The target was the CinA family protein of Vibrio parahaemolyticus.

Target sequence: MNDVLLLHKTLLAKELTLSVAESLTSGLLQDMVGANSGASKFFKGGLTAYGLEQKTQILGVEATHAAEVDCVSEQVAREMAIGVRKLFNSSVSIATTGYAEVYEEMNITSPFAYIAISYLDELLVVRIDVESELSRNEVRETVATQAISLLVSHLN

Starting minibinder sequence: MKITPETDGPNSRPFPALLDVLNADSPEALAEALAAMSPEVRAGAEELLAEEGLTLDDVLAVKADPSDPTAPVRMFVRMYHAELRQARRRARQ

Folding the sequences together gives this model.
């Protein structure tokens, strides 16, 4: 079974609602979440907070730390997930932030992203390191696909 | 691909050792991860996996089959849930 469809069925069966906050995946994760008919029953909504200011002002991400880490850290992902869950009043939230390609000037030699899931009293954050041979869009797709799989697995 | 939990993880040697196996990206890294397991760590890892009805062979099978790129994340979550259940049992004692 396709993980997007499994997520959809899981959320409905458990009567859970979902919100999404994205940076590097910039709408791709939300698109996957909303792909199947009836998504309005669980999907409260989501947003892309691409800039520092949007993360701090909309999601309540702590500004000093976020500026120091170029918005890419376990703490930023955690705060994005907490913030979007509150903003949309959902049972569950998921957030992504990371680097979709190499940035040598910042010593980023391979893509990676943090994925955070807030559910009940648990906050699961993982870092996914991705092969540098993949294109920017392939990295974004990989992170979004892994985020869906992480989420549906965590809920089951 | 490498999956690293970013929580105050247990200092339990079985769960980190299983993560090293799951994250190994070469035959050499896999051999090193397996060799690093003492008999005690190995036994604890099998006990942890048994919480999910799994064995170390199931983890190795995920490594051997690249056709499902999300299988490692799914295995990680099963291992993570087993670790949480064991931690909750210890806290109740």
């Amino acid at each position: 079974m396709n993980d997007v469809l499994l997520l959809h069925k899981t959320l409905l069966a458990k009567e859970l609602t979902l919100s999404v906050a994205e940076s590097l995946t910039s709408g791709l994760l939300q698109d996957m979440v909303g792909a199947n008919s009836g998504a309005s029953k669980f999907f409260k909504g989501g947003l892309t907070a691409y800039g520092l200011e949007q993360k701090t002002q909309i999601l309540g991400v702590e500004a000093t730390h976020a500026a120091e880490v170029d918005c890419v850290s376990e703490q930023v992902a955690r705060e994005m997930a907490i913030g979007v869950r509150k903003l949309f009043n959902s049972s569950v939230s998921i957030a992504t932030t990371g680097y979709a390609e190499v940035y040598e000037e910042m010593n980023i030699t391979s893509p990676f992203a943090y994925i955070a899931i807030s559910y009940l009293d648990e906050l699961l954050v993982v870092r996914i390191d991705v092969e540098s041979e993949l294109s920017r869009n392939e990295v974004r797709e990989t992170v979004a696909t892994q985020a869906i799989s992480l989420l549906v697995s965590h809920l089951n | 691909m490498k999956i690293t939990p970013e929580t105050d993880g247990p200092n339990s040697r079985p769960f980190p050792a299983l993560l090293d196996v799951l994250n190994a990206d070469s035959p050499e890294a896999l051999a090193e991860a397996l060799a690093a397991m003492s008999p005690e760590v190995r036994a604890g890892a099998e006990e942890l996996l048994a919480e999910e009805g799994l064995t170390l062979d199931d983890v190795l099978a995920v490594k051997a089959d690249p056709s499902d790129p999300t299988a490692p994340v799914r295995m990680f979550v099963r291992m993570y849930h087993a670790e949480l259940r064991q931690a909750r049992r210890r806290a109740r004692q």

All structures and binding outcomes described here were computed predictions, not measurements.

## Variant 1: K2R, R74I, Y80E

Together, K2R, R74I and Y80E were predicted to be severely damaging, and the starting design remained the parent sequence, the best so far. Binder K2 had formed a backbone hydrogen bond with target D129, R74 had grazed target D3 and S153, and Y80 had rested against target L124. The variant could not be placed reliably. A charge beside that leucine may have been costly, but no mutation was tested alone.

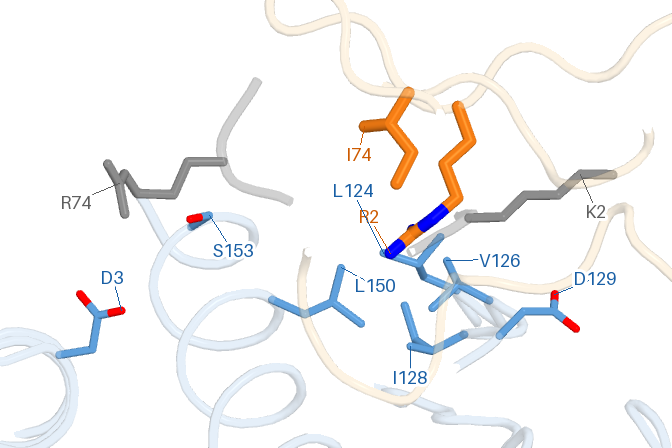
R74I and K2R overlaid on the parent's pose near target D3, D129 and S153, with old side chains gray, new ones orange and target residues blue. Only one of the repeated predictions is pictured each time, with dashes for its possible hydrogen bonds; the text goes by what most predictions agree on, which may be fewer bonds.

## Variant 2: L84R

L84R was predicted to be advantageous and was carried forward. On the binder's fifth helix, leucine had only brushed target E122, whereas arginine lay against it and formed a salt bridge. Binder R88 lost its own bridge to that glutamate, suggesting that position 84 was the better place for the positive charge.

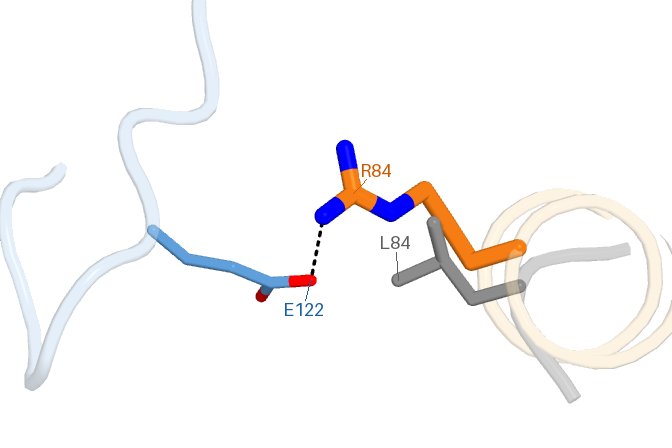
L84R beside target E122.

## Variant 3: R84F

The predicted effect of R84F was negative, so arginine stayed. Phenylalanine gave up the salt bridge to target E122 and found no lasting contact. Like leucine, it offered hydrophobic bulk where the target apparently favored a complementary charge.

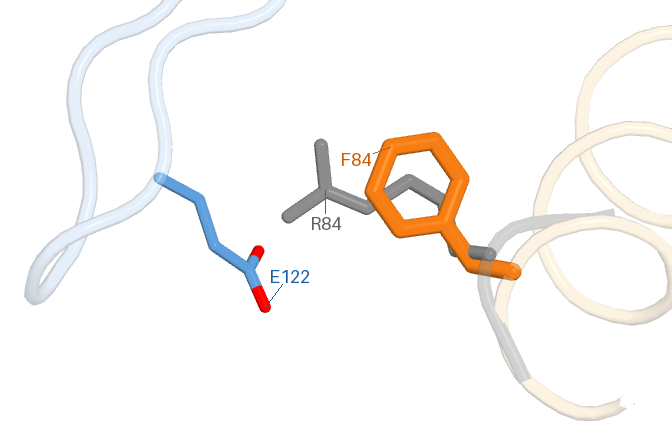
R84F beside target E122.

## Variant 4: K2E, E6L, F76W

With K2E, E6L and F76W, the design was far less likely to bind, by the model, and was dropped. Binder K2 had touched target D129, E6 had formed a salt bridge with target R78, and F76 had nestled among target L124, V126 and L150. No dependable complex emerged. Repulsion from the aspartate, loss of the bridge and crowding by tryptophan were all possible causes.

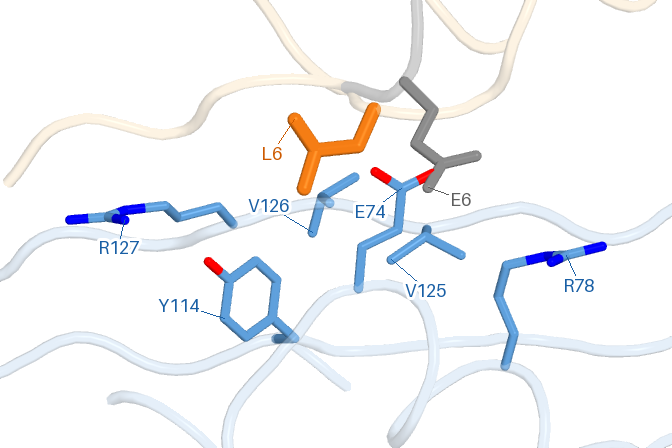
E6L with target E74, R78, Y114 and V125.

## Variant 5: E6D

E6D was predicted to be tolerated, with no clear gain, and was not adopted. The shorter acid in this binder loop kept the salt bridge to target R78, the backbone hydrogen bond to V125 and the packing against E74 and V125. Its charge no longer lay close to that of target E74, but any relief seemed unimportant.

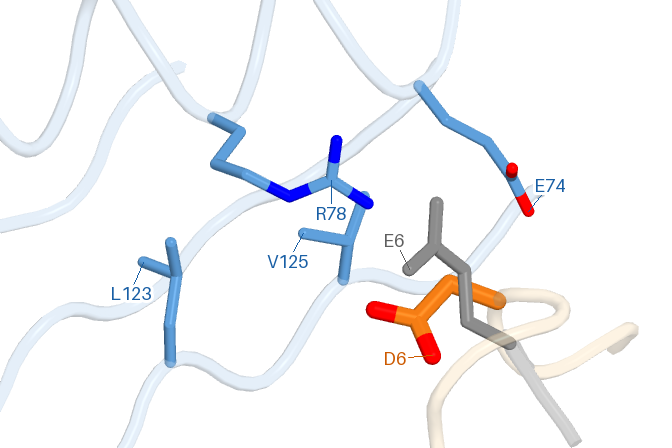
E6D with target E74, R78 and V125.

## Variant 6: R74Y, R88Y

The variant carrying R74Y and R88Y was expected to be a much weaker binder and was set aside. Binder Y74 hydrogen-bonded to target D3 and pressed against D3, S149 and S153, which arginine had only skimmed. Position 88 had no stable contact before or after. Elsewhere, binder M1 lost its backbone hydrogen bond to target E131, but the contacts did not readily explain so large a decline.

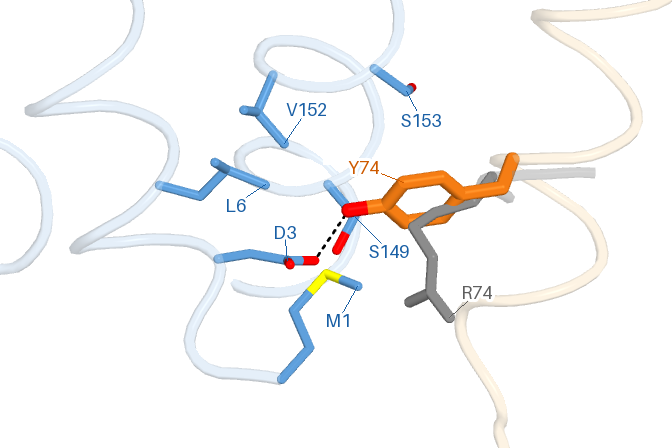
R74Y near target D3, S149 and S153.

## Variant 7: I3Q, T4Q, V73E

I3Q, T4Q and V73E were predicted to be very harmful in combination, leaving the parent sequence unchanged. In the binder's first strand, I3 had touched target I128 and T4 had paired with the backbone of target R127. On the helix, V73 had sat against target S149 and L150. The variant had no trustworthy placement, perhaps because polar groups had replaced hydrophobic ones at both sites.

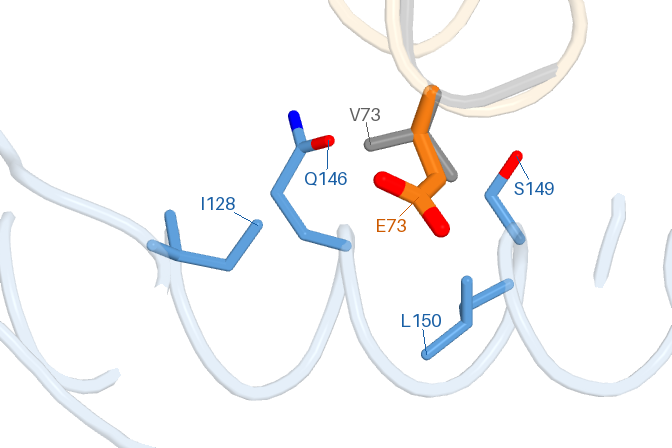
V73E overlaid on the parent's pose near target Q146, S149 and L150.

## Variant 8: I3M, T70V

I3M with T70V had a strongly negative predicted effect and was not kept. Binder residue 3 shifted from target I128 to V126, while V70 still met target S149, without threonine's hydroxyl. Binder R74 gained a salt bridge to target D3, but binder M1 and P69 lost their backbone hydrogen bonds to target E131 and Q146. These conservative mutations may have disturbed how the binder was seated.

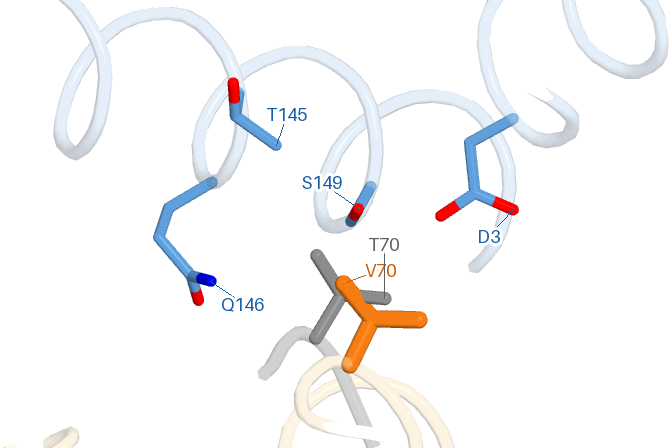
T70V near target D3, Q146 and S149.

## Variant 9: A24G, A61G

A24G and A61G were jointly predicted to be helpful, and both entered the parent sequence. Neither binder position, one in a loop and the other in the fourth helix, made steady contact with the target before or after. Glycine allows more backbone freedom, but the contacts left the gain unexplained.

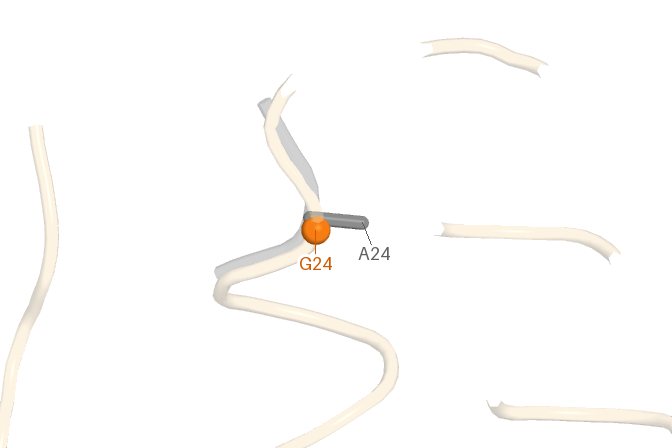
A24G, with no target residue near enough to draw.

## Variant 10: M1R, I3E

By the model, M1R and I3E made binding much less likely, and neither was retained. Binder M1 had lain against target I128 and Q146, with I3 also touching that isoleucine. No reliable arrangement was found for the variant. Charged side chains are costly to remove from water and probably suited this hydrophobic patch poorly.

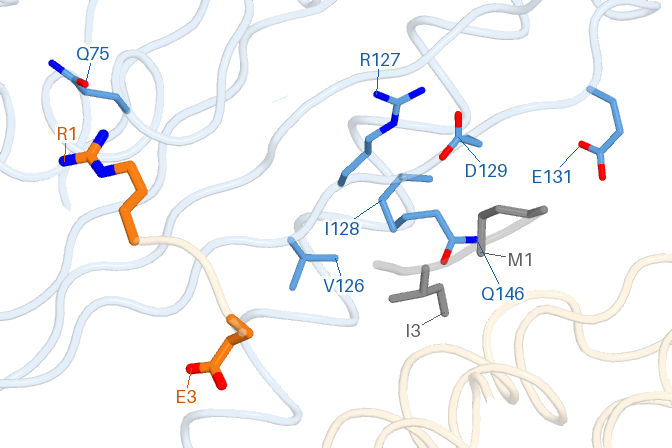
M1R and I3E overlaid on the parent's pose near target I128, E131 and Q146.

## Variant 11: M1A, P69D

The pair M1A and P69D was predicted to be damaging and was discarded. Alanine made only glancing contacts, losing methionine's packing against target I128 and Q146 and the backbone hydrogen bond to E131. Binder D69 preserved proline's backbone hydrogen bond to target Q146, although binder V73 lost touch with that glutamine. The shortened first side chain seemed the likelier cause, but was not isolated.

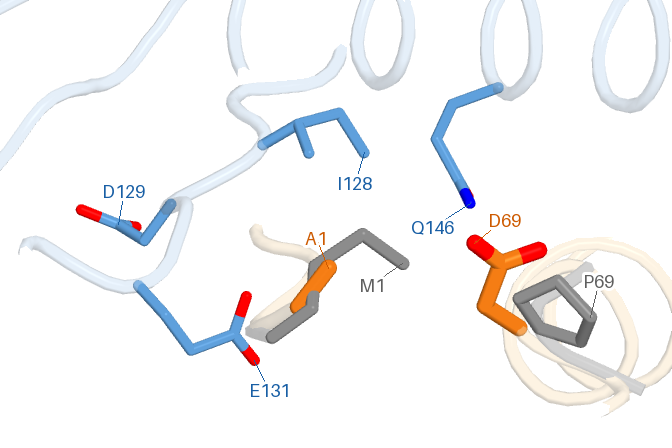
M1A and P69D with target I128, E131 and Q146.

## Variant 12: E6M, N11Q, P16Q

E6M, N11Q and P16Q gave what was expected to be a stronger binder, which became the parent sequence. Binder M6 surrendered the salt bridge to target R78 but kept the backbone bond to V125, and its packing spread from target E74 and V125 to include Y114, V126 and R127. Binder F76 lost contact with target L124.

A flexible, uncharged side chain plausibly covered this surface better while avoiding repulsion from target E74. Binder positions 11 and 16 had no lasting target contacts before or after, though they could have contributed indirectly.

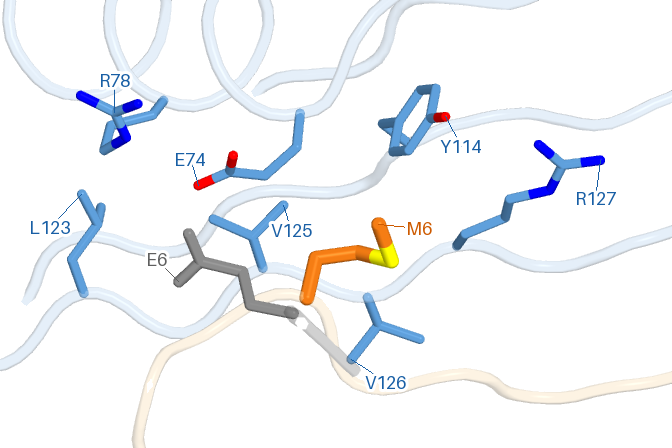
E6M with target E74, Y114, V125, V126 and R127.

## Variant 13: T4P, T7I

Combining T4P and T7I was predicted to be highly damaging, so the parent sequence stood. Proline touched target R127 but lost threonine's backbone hydrogen bond to it, while position 7 stayed unengaged. Binder M6 also lost its packing against target V125, and binder V73 against target Q146 and S149. Lacking an amide hydrogen, proline probably disrupted the pairing of the two strands.

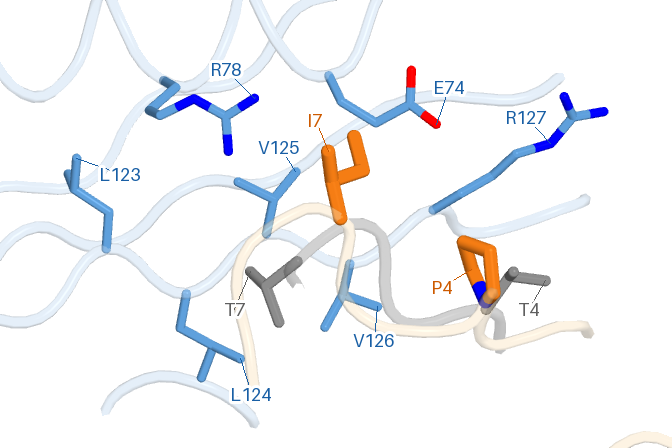
T4P and T7I along target V125, V126 and R127.

## Variant 14: T7L

T7L was predicted to be harmless but no clear improvement, and threonine was kept. Neither side chain held a target contact from this loop position. Binder R84 gained packing against target E122, while binder M6 lost it against target R127. Tolerance of leucine here suggested that proline had been the main liability in the preceding variant.

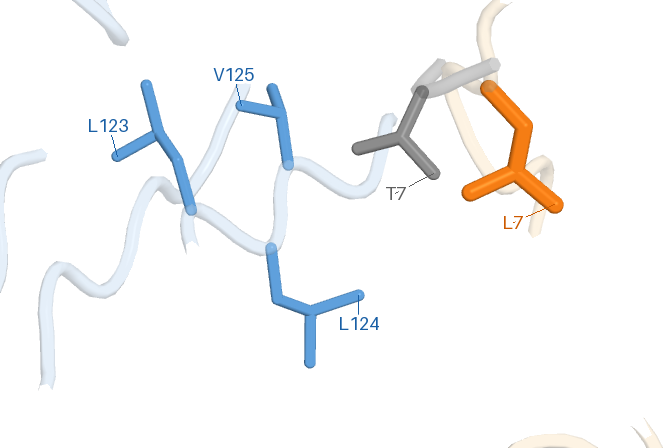
T7L near target L123, L124 and V125.

## Variant 15: R74D, V77H

The predicted effect of R74D with V77H was strongly negative, and both were dropped. Aspartate lost arginine's light contacts with target S149 and S153. Histidine met target S149 and L150, whereas valine had rested on S153. Binder H81 also lost its hydrogen bond and packing with target H154, so the bulkier residue 77 may have displaced the helix.

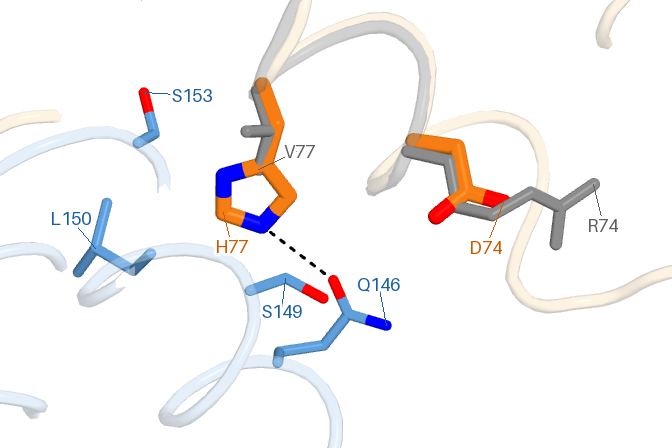
V77H and R74D near target S149, L150 and S153, with the old binder overlaid on the new pose.

## Variant 16: T70I, R84L

A much weaker binder was expected from T70I and R84L, which were not adopted. Isoleucine contacted target T145 and S149 but lacked threonine's hydrogen bond to target D3, and leucine forfeited the salt bridge to target E122. A new bridge from binder R74 to target D3 apparently did not compensate.

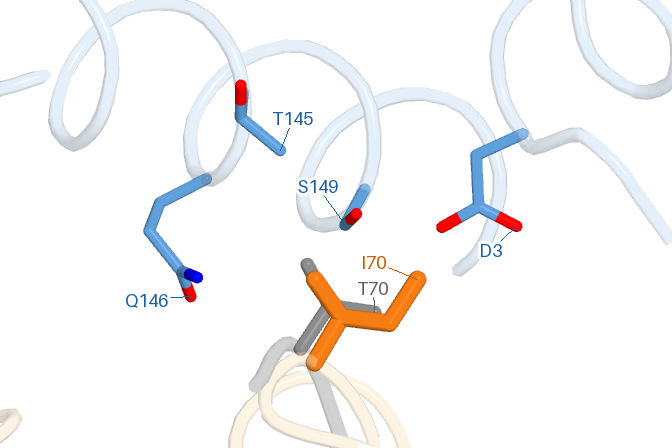
T70I near target D3, T145 and S149.

## Variant 17: I3F, F76L

I3F and F76L were predicted to be tolerated together, without displacing the parent sequence. Binder F3 settled against target V126, I128 and Q146, whereas isoleucine had only grazed V126 and R127. Binder L76 kept phenylalanine's contact with target V126 but lost L150. Gains on the strand may have offset losses on the helix.

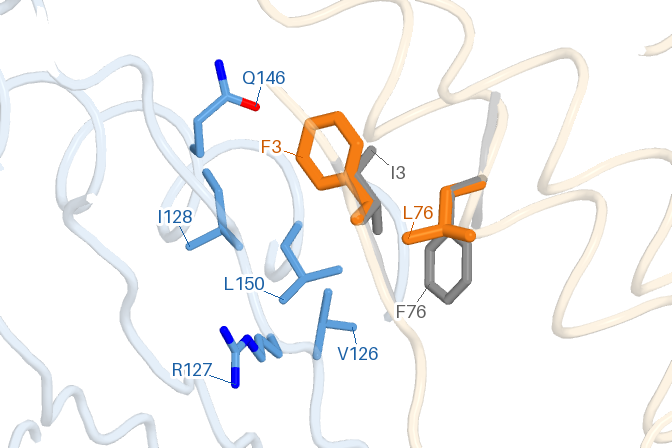
I3F and F76L with target V126, I128, Q146 and L150.

## The resulting design

The best design was variant 12, carrying E6M, N11Q, P16Q, A24G, A61G and L84R. By the model, it was far more likely to bind than the starting design.

Final sequence: MKITPMTDGPQSRPFQALLDVLNGDSPEALAEALAAMSPEVRAGAEELLAEEGLTLDDVLGVKADPSDPTAPVRMFVRMYHAERRQARRRARQ

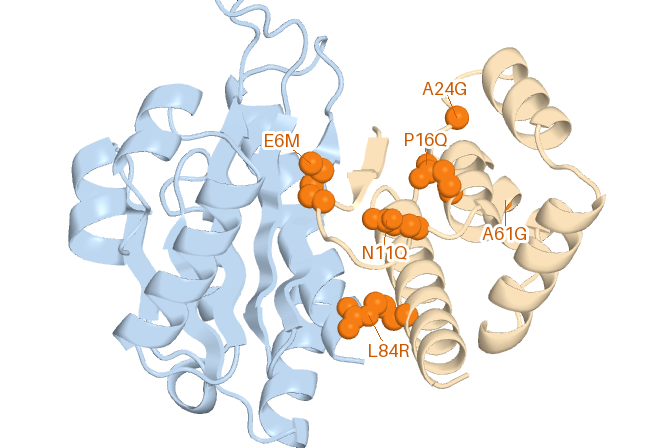
The final complex, with the target pale blue, the binder pale orange and side chains that differ from the start as orange spheres.

The predictions favored a binder that paired a strand with the target and laid a helix alongside. Binder positions 2, 4 and 6 supplied backbone hydrogen bonds to target D129, R127 and V125. Methionine appeared to suit both position 1, against target I128 and Q146, and position 6, near target Y114.

Along the helix, the favored design placed hydrophobic or aromatic side chains at 73, 76, 77 and 80, over target L124, V126, L150 and S153. Polar partners flanked them: binder T70 for target D3, H81 for target H154 and, with the clearest support from single mutations, arginine at 84 for target E122.

The predictions argued against hydrophobic residues at binder position 84. With less certainty, because these mutations came in groups, they also disfavored proline in the strand, a shortened residue 1, loss of the hydroxyl at 70, histidine at 77, and charges at 1, 3, 73 or 80.